The binder covers a surface made mostly of β-strands, together with nearby loops and the end of the target's chain. Aromatic and aliphatic side chains lie there among small polar and charged ones. The target is immunity protein 53 of a polymorphic toxin system from Streptomyces.

Target sequence: METWDPGYQRRTIGLEEAWDAYRRLPLHVSASFSWNDCEEETLIVGVEPEFSTVTMGRERSFWNLRVSEDEEKVPIRMGPDDYMWPRGCILPRDMGLELLQKVDDFDSLFDEYSWAEG

The starting design is a 63-residue minibinder that meets this surface mainly with its second and third helices.

Starting sequence: MSEAEIRAARASLDAIERKLDNGEPLTSGDQIRAISINPQTKDNRELNELARDLGWRAIRAMQ

The predicted pose of the binder on its target:
């Protein structure tokens, strides 16, 4: 099933190994983690020095986890590229790990958290 | 989006689309770019839909 993707180099690892890698990630390193349940549902977690992002793919769309209603787009750096990201979707760094620890049930995650369609 | 931002986003998405159309291997960076471009394009319906569609094509191609 799953790939972990630190520094844009793809590797397939187990969930517990991914959680450990996330915890050990140096603060100056960017990484992403993806978990696929099937072709139709995926969770993608981006980790940066000072924040994280969480994107769920389902229903042929993308949904970004949000912690506030602030829709203002602000510049963030993810990996080597810059993006204009909704401010309310810029998460605490450790929140991405929280989501990876719960990835068994996409319906529960979708209902438990607030999401903005991309 | 500024015109420069539109051009940059479109160029990135076109490169990903070219790889998908030609059956070329995608990098994990290609997937991350498509899903990360998507939310910044909400004021440009064409680009927003393209980023969404290419993000899903990339996910399925890498499985």
């Amino acid at each position: 099933m799953e790939t972990w993707d630190p520094g844009y180099q793809r590797r397939t690892i187990g969930l517990e190994e991914a959680w450990d890698a996330y915890r050990r990630l140096p603060l100056h390193v960017s990484a992403s983690f993806s978990w696929n349940d099937c072709e139709e549902e995926t969770l993608i977690v981006g980790v940066e020095p000072e924040f994280s992002t969480v994107t769920m793919g389902r229903e042929r769309s993308f949904w970004n986890l949000r912690v506030s209603e602030d829709e203002e787009k602000v510049p963030i750096r993810m990996g080597p590229d810059d993006y204009m990201w909704p401010r309310g979707c810029i998460l605490p760094r450790d929140m991405g790990l929280e989501l990876l620890q719960k990835v068994d049930d996409f319906d529960s995650l979708f209902d438990e958290y607030s999401w903005a369609e991309g | 989006m500024s015109e420069a931002e539109i051009r940059a986003a479109r160029a990135s998405l076109d490169a990903i689309e070219r790889k998908l159309d030609n059956g070329e291997p995608l990098t994990s960076g290609d997937q991350i770019r498509a899903i990360s471009i998507n939310p910044q394009t909400k004021d440009n319906r064409e680009l927003n839909e393209l980023a969404r569609d290419l993000g899903w094509r990339a996910i399925r191609a890498m499985q």

All structures and binding outcomes here are computed predictions, with no measured affinities behind them. Each design is made from the current lead, the best design so far, and compared with it. Substitutions are carried forward only when a design takes over that role.

## Design 1: P25E

Binder P25 sits in a loop and has no steady contact with the target. Can P25E matter from there?

The substitution is predicted to be beneficial, and this design becomes the current lead. E25 has no steady contact either, but binder S28 now packs against target E2, and binder I32 against target W4. A more flexible loop may let the second helix settle differently.

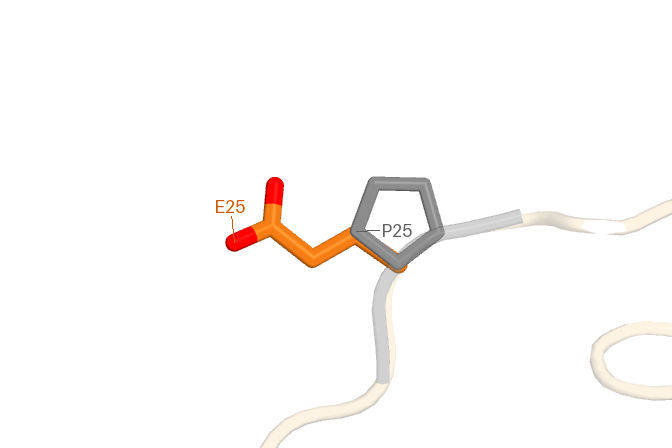
P25E, with the old side chain gray and the new one orange; target residues, blue in the close-ups, are too distant to appear here. The close-ups each come from a single predicted structure, whose polar contacts are dashed; the text follows the consensus of the predictions, so the two can differ.

## Design 2: Q40N

In the binder's second helix, Q40 rests on target M84 and hydrogen-bonds to its backbone. What does the shorter amide of Q40N do?

It is expected to reduce affinity sharply. N40 keeps both interactions and binder Q31 reaches target I44, but binder R52 and W56 lose contacts with target S61. Holding M84 with a shorter side chain may pull the third helix out of position.

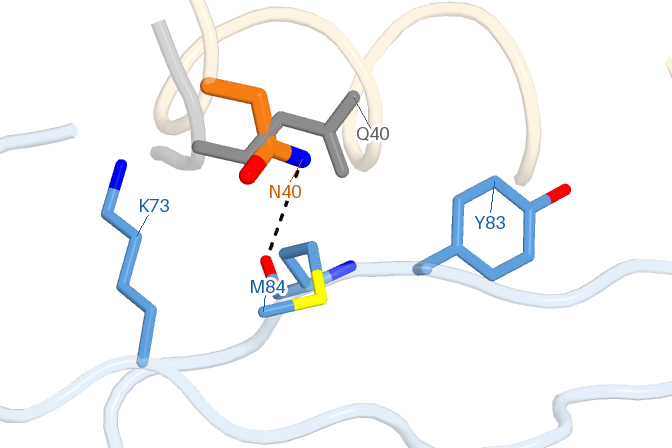
Q40N beside target K73, Y83 and M84.

## Design 3: I32Q, R52W, I59F

Binder I32 touches target W4 and S32. On the third helix, R52 lies against target R60, S61 and F62, and I59 against target T42, I44 and F62. How do I32Q, R52W and I59F fare together?

The combination is predicted to be strongly deleterious, and no reliable bound arrangement emerges. Lost hydrophobic packing or crowding by the new rings could be responsible, but the effects cannot be separated.

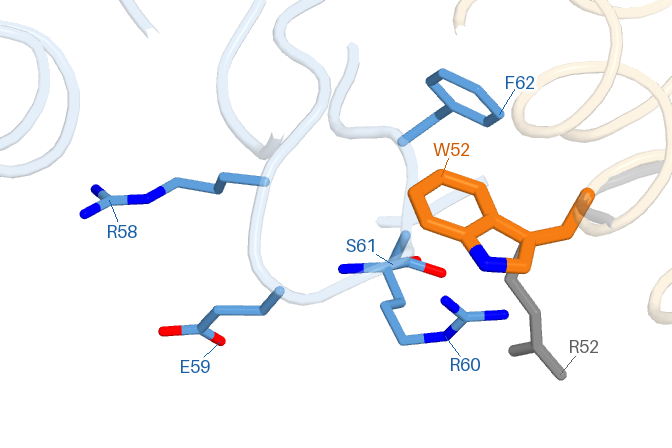
R52W, laid onto the earlier design's pose, with target R58, E59, R60, S61 and F62.

## Design 4: S36A

S36, in the binder's second helix, sits against target Y83. What follows when S36A removes its hydroxyl?

Affinity is expected to fall. A36 still touches Y83, while binder Q31 gains contact with target I44 and binder D53 forms a salt bridge with target R60. These contacts do not explain the decline.

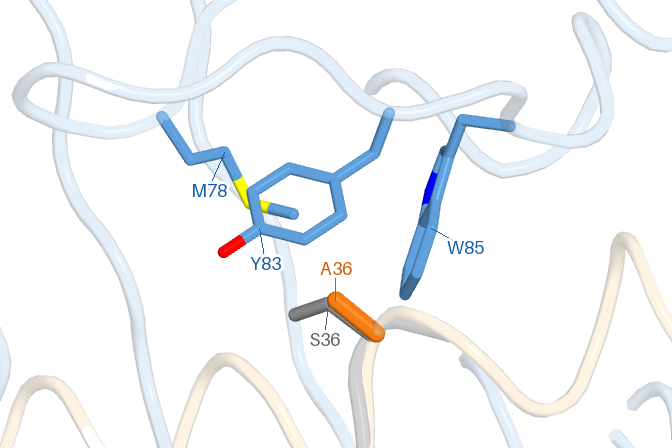
S36A among target M78, Y83 and W85.

## Design 5: N38Q, Q40E, R52K

Binder N38 touches the target's last residue, G118. Binder Q40 holds target M84, and binder R52 covers target R60 through F62. What is the effect of the conservative set N38Q, Q40E and R52K?

A large loss of affinity is predicted, and the binder cannot be placed with confidence. Changes in reach and charge may both contribute, though no single substitution can be blamed.

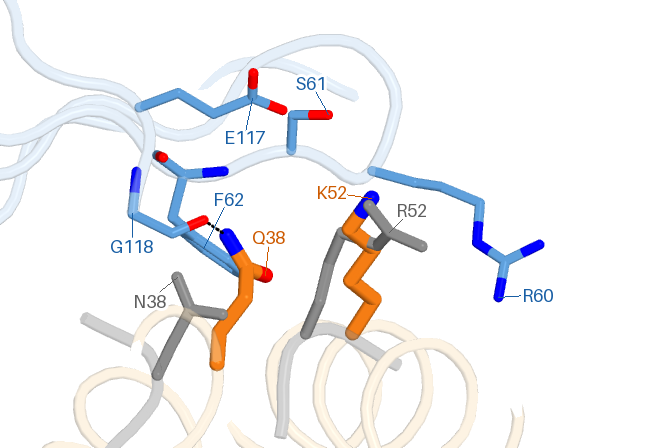
R52K and N38Q with target R60, S61, F62, E117 and G118.

## Design 6: N38E

What happens when N38E alone replaces the second-helix amide that touches target G118?

This is predicted to be highly deleterious, leaving no dependable model of the complex. The new carboxylate plausibly meets repulsion from target E117 and the chain's terminal carboxylate.

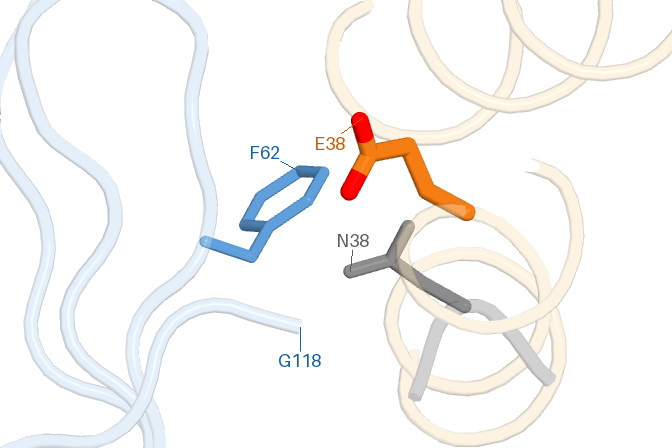
N38E near target F62 and G118.

## Design 7: S28P

Early in the second helix, binder S28 packs against target E2 and hydrogen-bonds to it through both backbone and side chain. How does S28P compare?

It is expected to reduce affinity greatly. P28 touches target W4 instead, and binder W56 loses its hydrogen bond to the backbone of target S61. Proline cannot donate hydrogen bonds, and its compact, rigid ring probably offers too little packing in exchange.

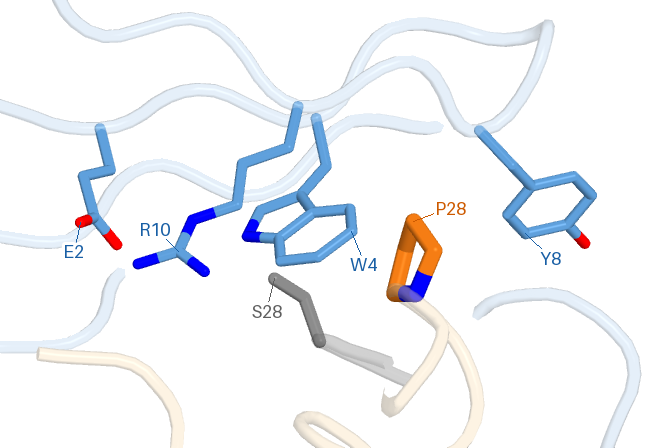
S28P with target E2, W4, Y8 and R10.

## Design 8: R33L

Binder R33, on the second helix, forms a salt bridge with target D81. What comes of making it hydrophobic with R33L?

The prediction is strongly deleterious. L33 rests on target Y83, but the salt bridge is gone, as is the packing of binder S28, I32 and R52 against target E2, W4 and S61, respectively. This acidic stretch of the target seems to prefer a long, positive partner.

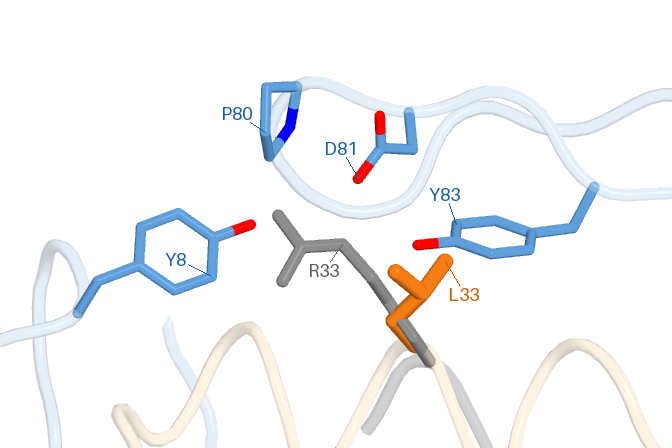
R33L beside target Y8, P80, D81 and Y83.

## Design 9: N48E

N48, on the binder's third helix, only grazes target G118. Does N48E make a difference?

It is predicted to be deleterious. E48 finds no steady partner. Binder Q31 gains target I44, but binder S28 stops packing against target E2, and binder W56 loses its hydrogen bond to target S61. Repulsion from the target's acidic end is a possible cause.

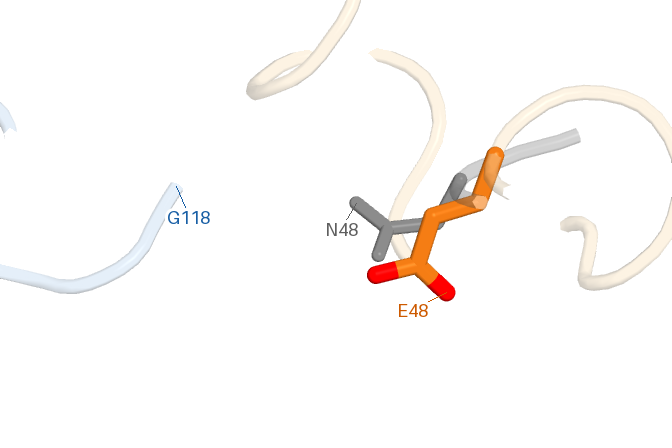
N48E and target G118.

## Design 10: G55Q

Binder G55, in the third helix, lies just within reach of target F62. What happens when G55Q gives it a side chain?

Expected affinity drops steeply, and no convincing binding mode is found. Glycine probably leaves room for the F62 ring that a long side chain would take away.

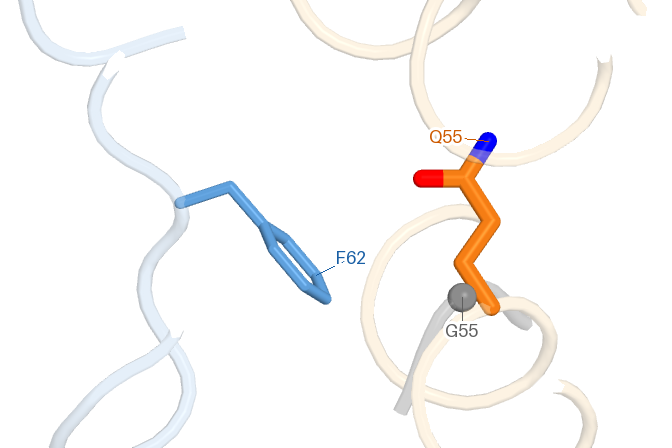
G55Q next to target F62.

## Design 11: S36E

Binder S36 leans on target Y83. How does the longer, charged side chain of S36E fare?

The substitution is expected to reduce affinity. E36 touches target Y83 and W85 and hydrogen-bonds to the backbone of target M84, while binder T27, G29 and I32 also gain contacts. However, the salt bridge from binder R33 to target D81 disappears, along with packing against target E2 and S32. Accommodating glutamate apparently costs more than it returns.

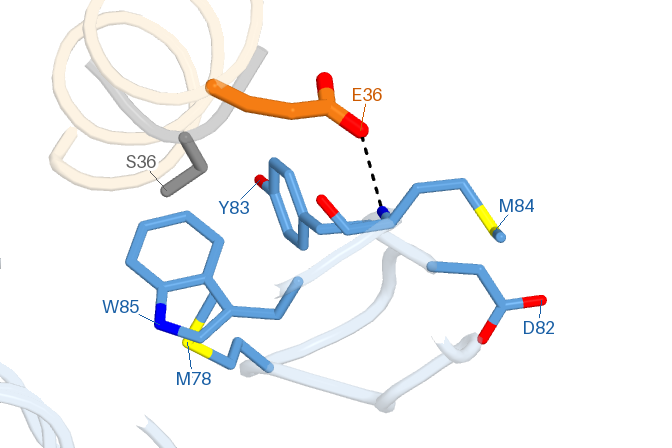
S36E with target M78, D82, Y83, M84 and W85.

## Design 12: S36I

What if S36I puts a hydrophobic side chain at the same binder position, facing target Y83?

A strongly deleterious effect is predicted, with no trustworthy placement of the binder. Branched isoleucine may be too bulky here. Taken with alanine and glutamate, it suggests a site suited to something both small and polar.

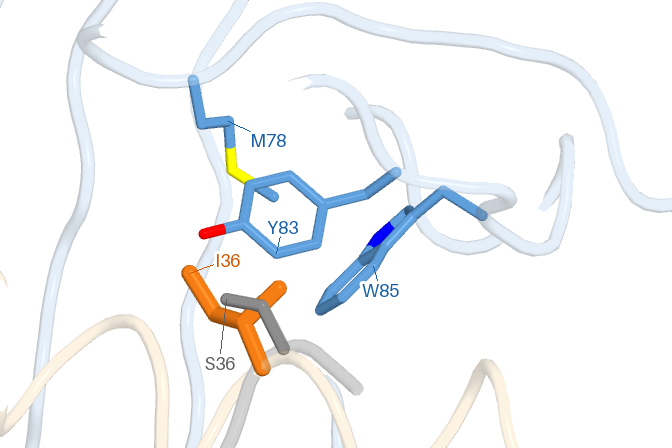
S36I among target M78, Y83 and W85.

## Design 13: P39M

Late in the second helix, binder P39 rests against target W85 and P86. What does P39M bring?

It is expected to enhance affinity greatly, and it joins P25E in the current lead. M39 reaches target F62, W63, N64, E117 and G118. Binder I32 moves from target W4 and S32 to Y83 and W85, the backbone of binder G29 hydrogen-bonds to Y83, and binder S28 loses its packing against target E2. Flexible methionine likely fills space that proline cannot reach, and removing proline may also relax the helix.

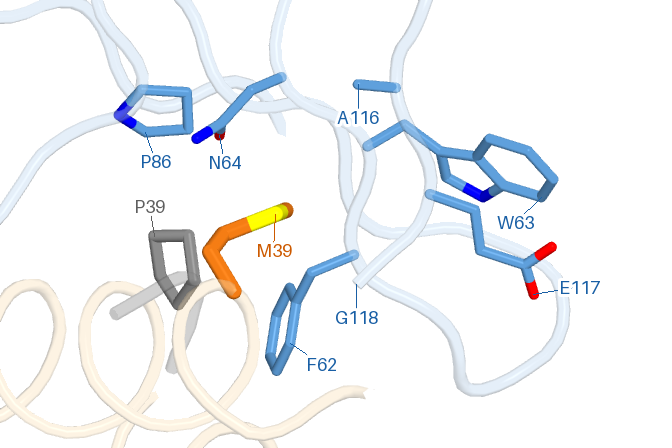
P39M with target F62, W63, N64, P86, A116, E117 and G118.

## Design 14: K42L

From a binder loop, K42 hydrogen-bonds to the backbone of target E117 and touches G118. How does K42L compare?

It is predicted to be neutral and is not carried forward. L42 keeps the G118 contact without the hydrogen bond, which suggests that the bond contributes little.

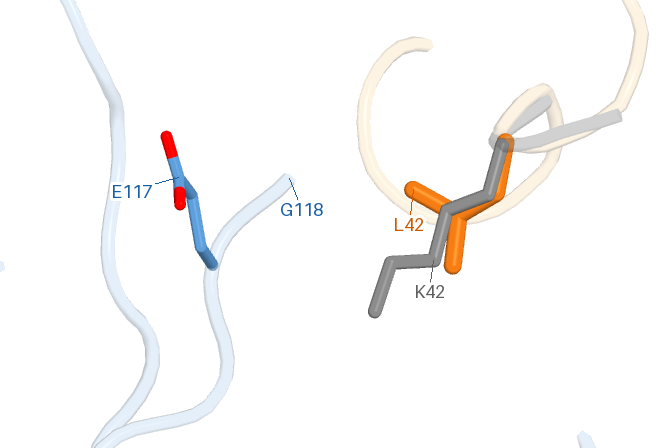
K42L beside target E117 and G118.

## Design 15: S28F, G55A, W56F

Binder S28 hydrogen-bonds to target E2, and binder G55 brushes target F62. Its neighbor W56 spreads over target E40, T42, G57, R58, R60 and F62. What results from S28F, G55A and W56F?

Together they are expected to reduce affinity severely. F28 packs against target S32, I44, G46 and M78, and A55 against target F62, but F56 retains only target R60 and F62. Binder G29 and S36 also lose contacts along target Y83 and M84. The smaller ring at 56 or crowding at 55 could explain the result, though neither is tested alone.

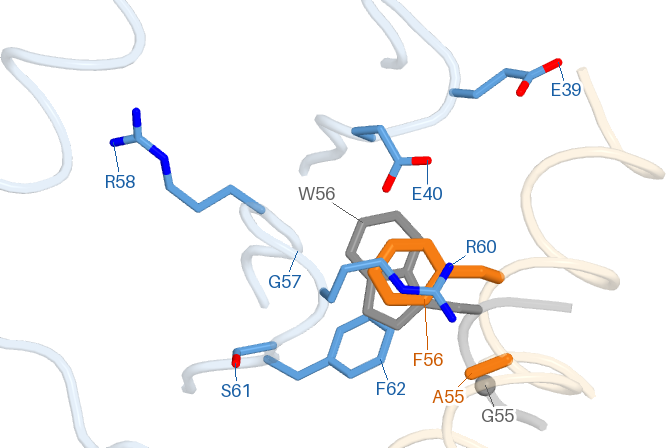
W56F and G55A with target E39, E40, G57, R58, R60, S61 and F62.

## Design 16: Q31M, N38L, I59L

Binder Q31 skims target S34 and I44, binder N38 touches target G118, and binder I59 sits on target T42, I44 and F62. How does the combination of Q31M, N38L and I59L perform?

This design is predicted to be deleterious. M31 packs against target I44 and L38 against target F62 and G118, while L59 loses I44. Elsewhere, binder I32 and Q63 gain contacts, and binder K42 and W56 lose some. Leucine's different branching may fit less well at 59, but the cause is not isolated.

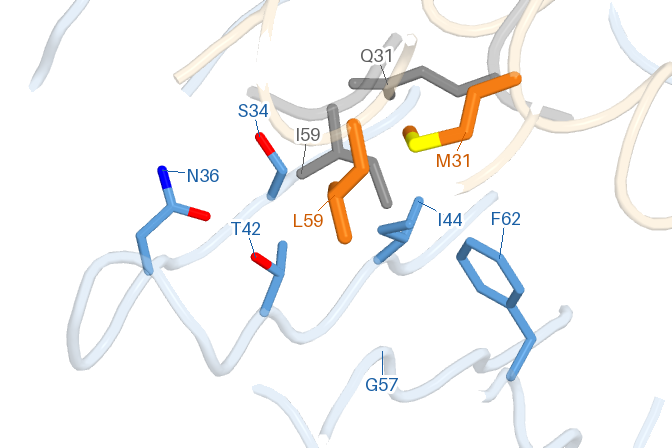
I59L and Q31M with target S34, N36, T42, I44, G57 and F62.

## Design 17: I32M, W56D, R60L

Binder I32 lies on target Y83 and W85, binder W56 covers the patch around target G57, and the binder's R60 lightly contacts target E39. What do I32M, W56D and R60L do?

They are predicted to be highly deleterious, and the bound arrangement becomes uncertain. Replacing a broad ring with an acid near target E40, while removing a nearby positive charge, is a plausible but unseparated cause.

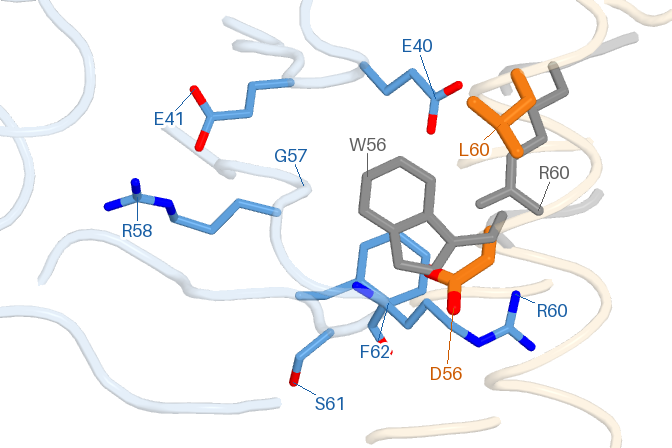
W56D and R60L with target E40, E41, G57, R58, R60, S61 and F62.

## Design 18: I35S

In the middle of the second helix, binder I35 contacts target T55 and F62. What is the effect of the small, polar replacement I35S?

A large reduction in affinity is expected. S35 keeps only F62. Binder Q31, I32 and R33 gain interactions, but binder S28 and G29 lose their hydrogen bonds to target E2 and Y83. Serine probably leaves a hydrophobic part of the interface underfilled.

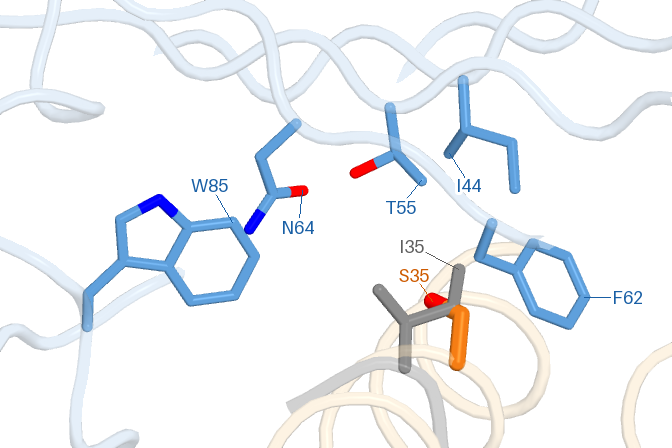
I35S among target I44, T55, F62, N64 and W85.

## Design 19: S28F, Q31L, A58V

Binder S28 hydrogen-bonds to target E2, binder Q31 just reaches target S34 and I44, and third-helix A58 has no steady target contact. How do S28F, Q31L and A58V fare?

The set is predicted to be beneficial, and this design becomes the current lead. F28 packs against target S32, I44 and M78, L31 joins it on I44, and V58 still has no steady partner. Binder I35 gains target W85 and binder R52 gains target S61, while binder G29, I32 and W56 give up some contact. Hydrophobic cover around target I44 may account for the gain, though credit belongs to the set. The result also suggests that S28F was not the main problem in design 15.

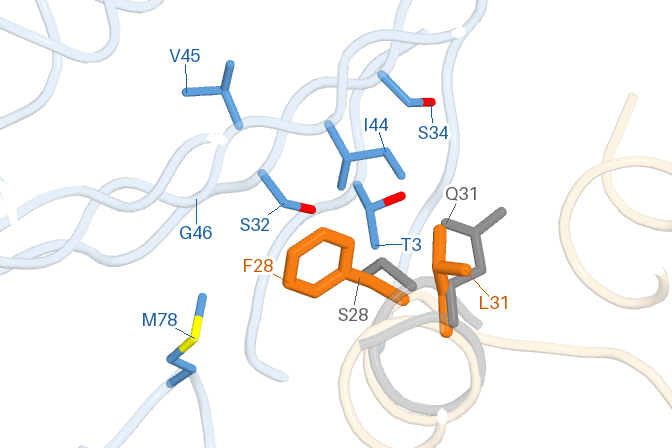
S28F and Q31L with target T3, S32, S34, I44, V45, G46 and M78.

## What this target wants from a binder

Design 19 is the best overall. It carries P25E, S28F, Q31L, P39M and A58V, has a confidently modelled interface, and is predicted to bind far better than the start.

Final sequence: MSEAEIRAARASLDAIERKLDNGEELTFGDLIRAISINMQTKDNRELNELARDLGWRVIRAMQ

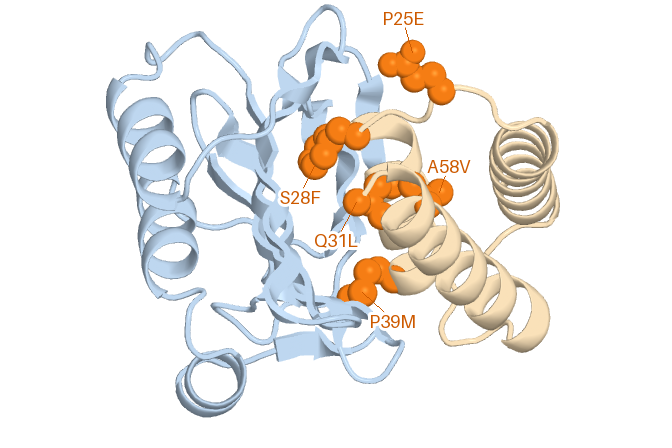
The whole final complex, with the target pale blue, the binder pale orange and the side chains that differ from the start as orange spheres.

Along the binder's second helix, the predictions favor hydrophobic side chains that cover the target's strands. The clearest cases are methionine at 39, reaching target N64, P86 and the chain's end, and isoleucine at 35, against target T55, F62 and W85. Phenylalanine at 28 and leucine at 31, around target I44, are favored as part of a set with valine at 58. In the preceding loop, glutamate is preferred to proline at 25, apparently for indirect reasons.

The predictions also favor specific polar partners for the target's D81 to W85 stretch: arginine at binder position 33, small serine at 36 and the full length of glutamine at 40. On the third helix, they favor leaving room for target F62 with glycine at 55. Keeping the broad ring of binder W56 and the branched I59 also looks preferable, although that evidence comes from combined substitutions. Position 42 tolerates leucine.

The changes to avoid, by these predictions, are acids at binder positions 38 and 48 near the target's acidic end, proline at 28, bulk at 36 or 55, and a small polar residue at 35. New contacts alone do not ensure better predicted affinity, since a local gain can come with losses elsewhere in the interface.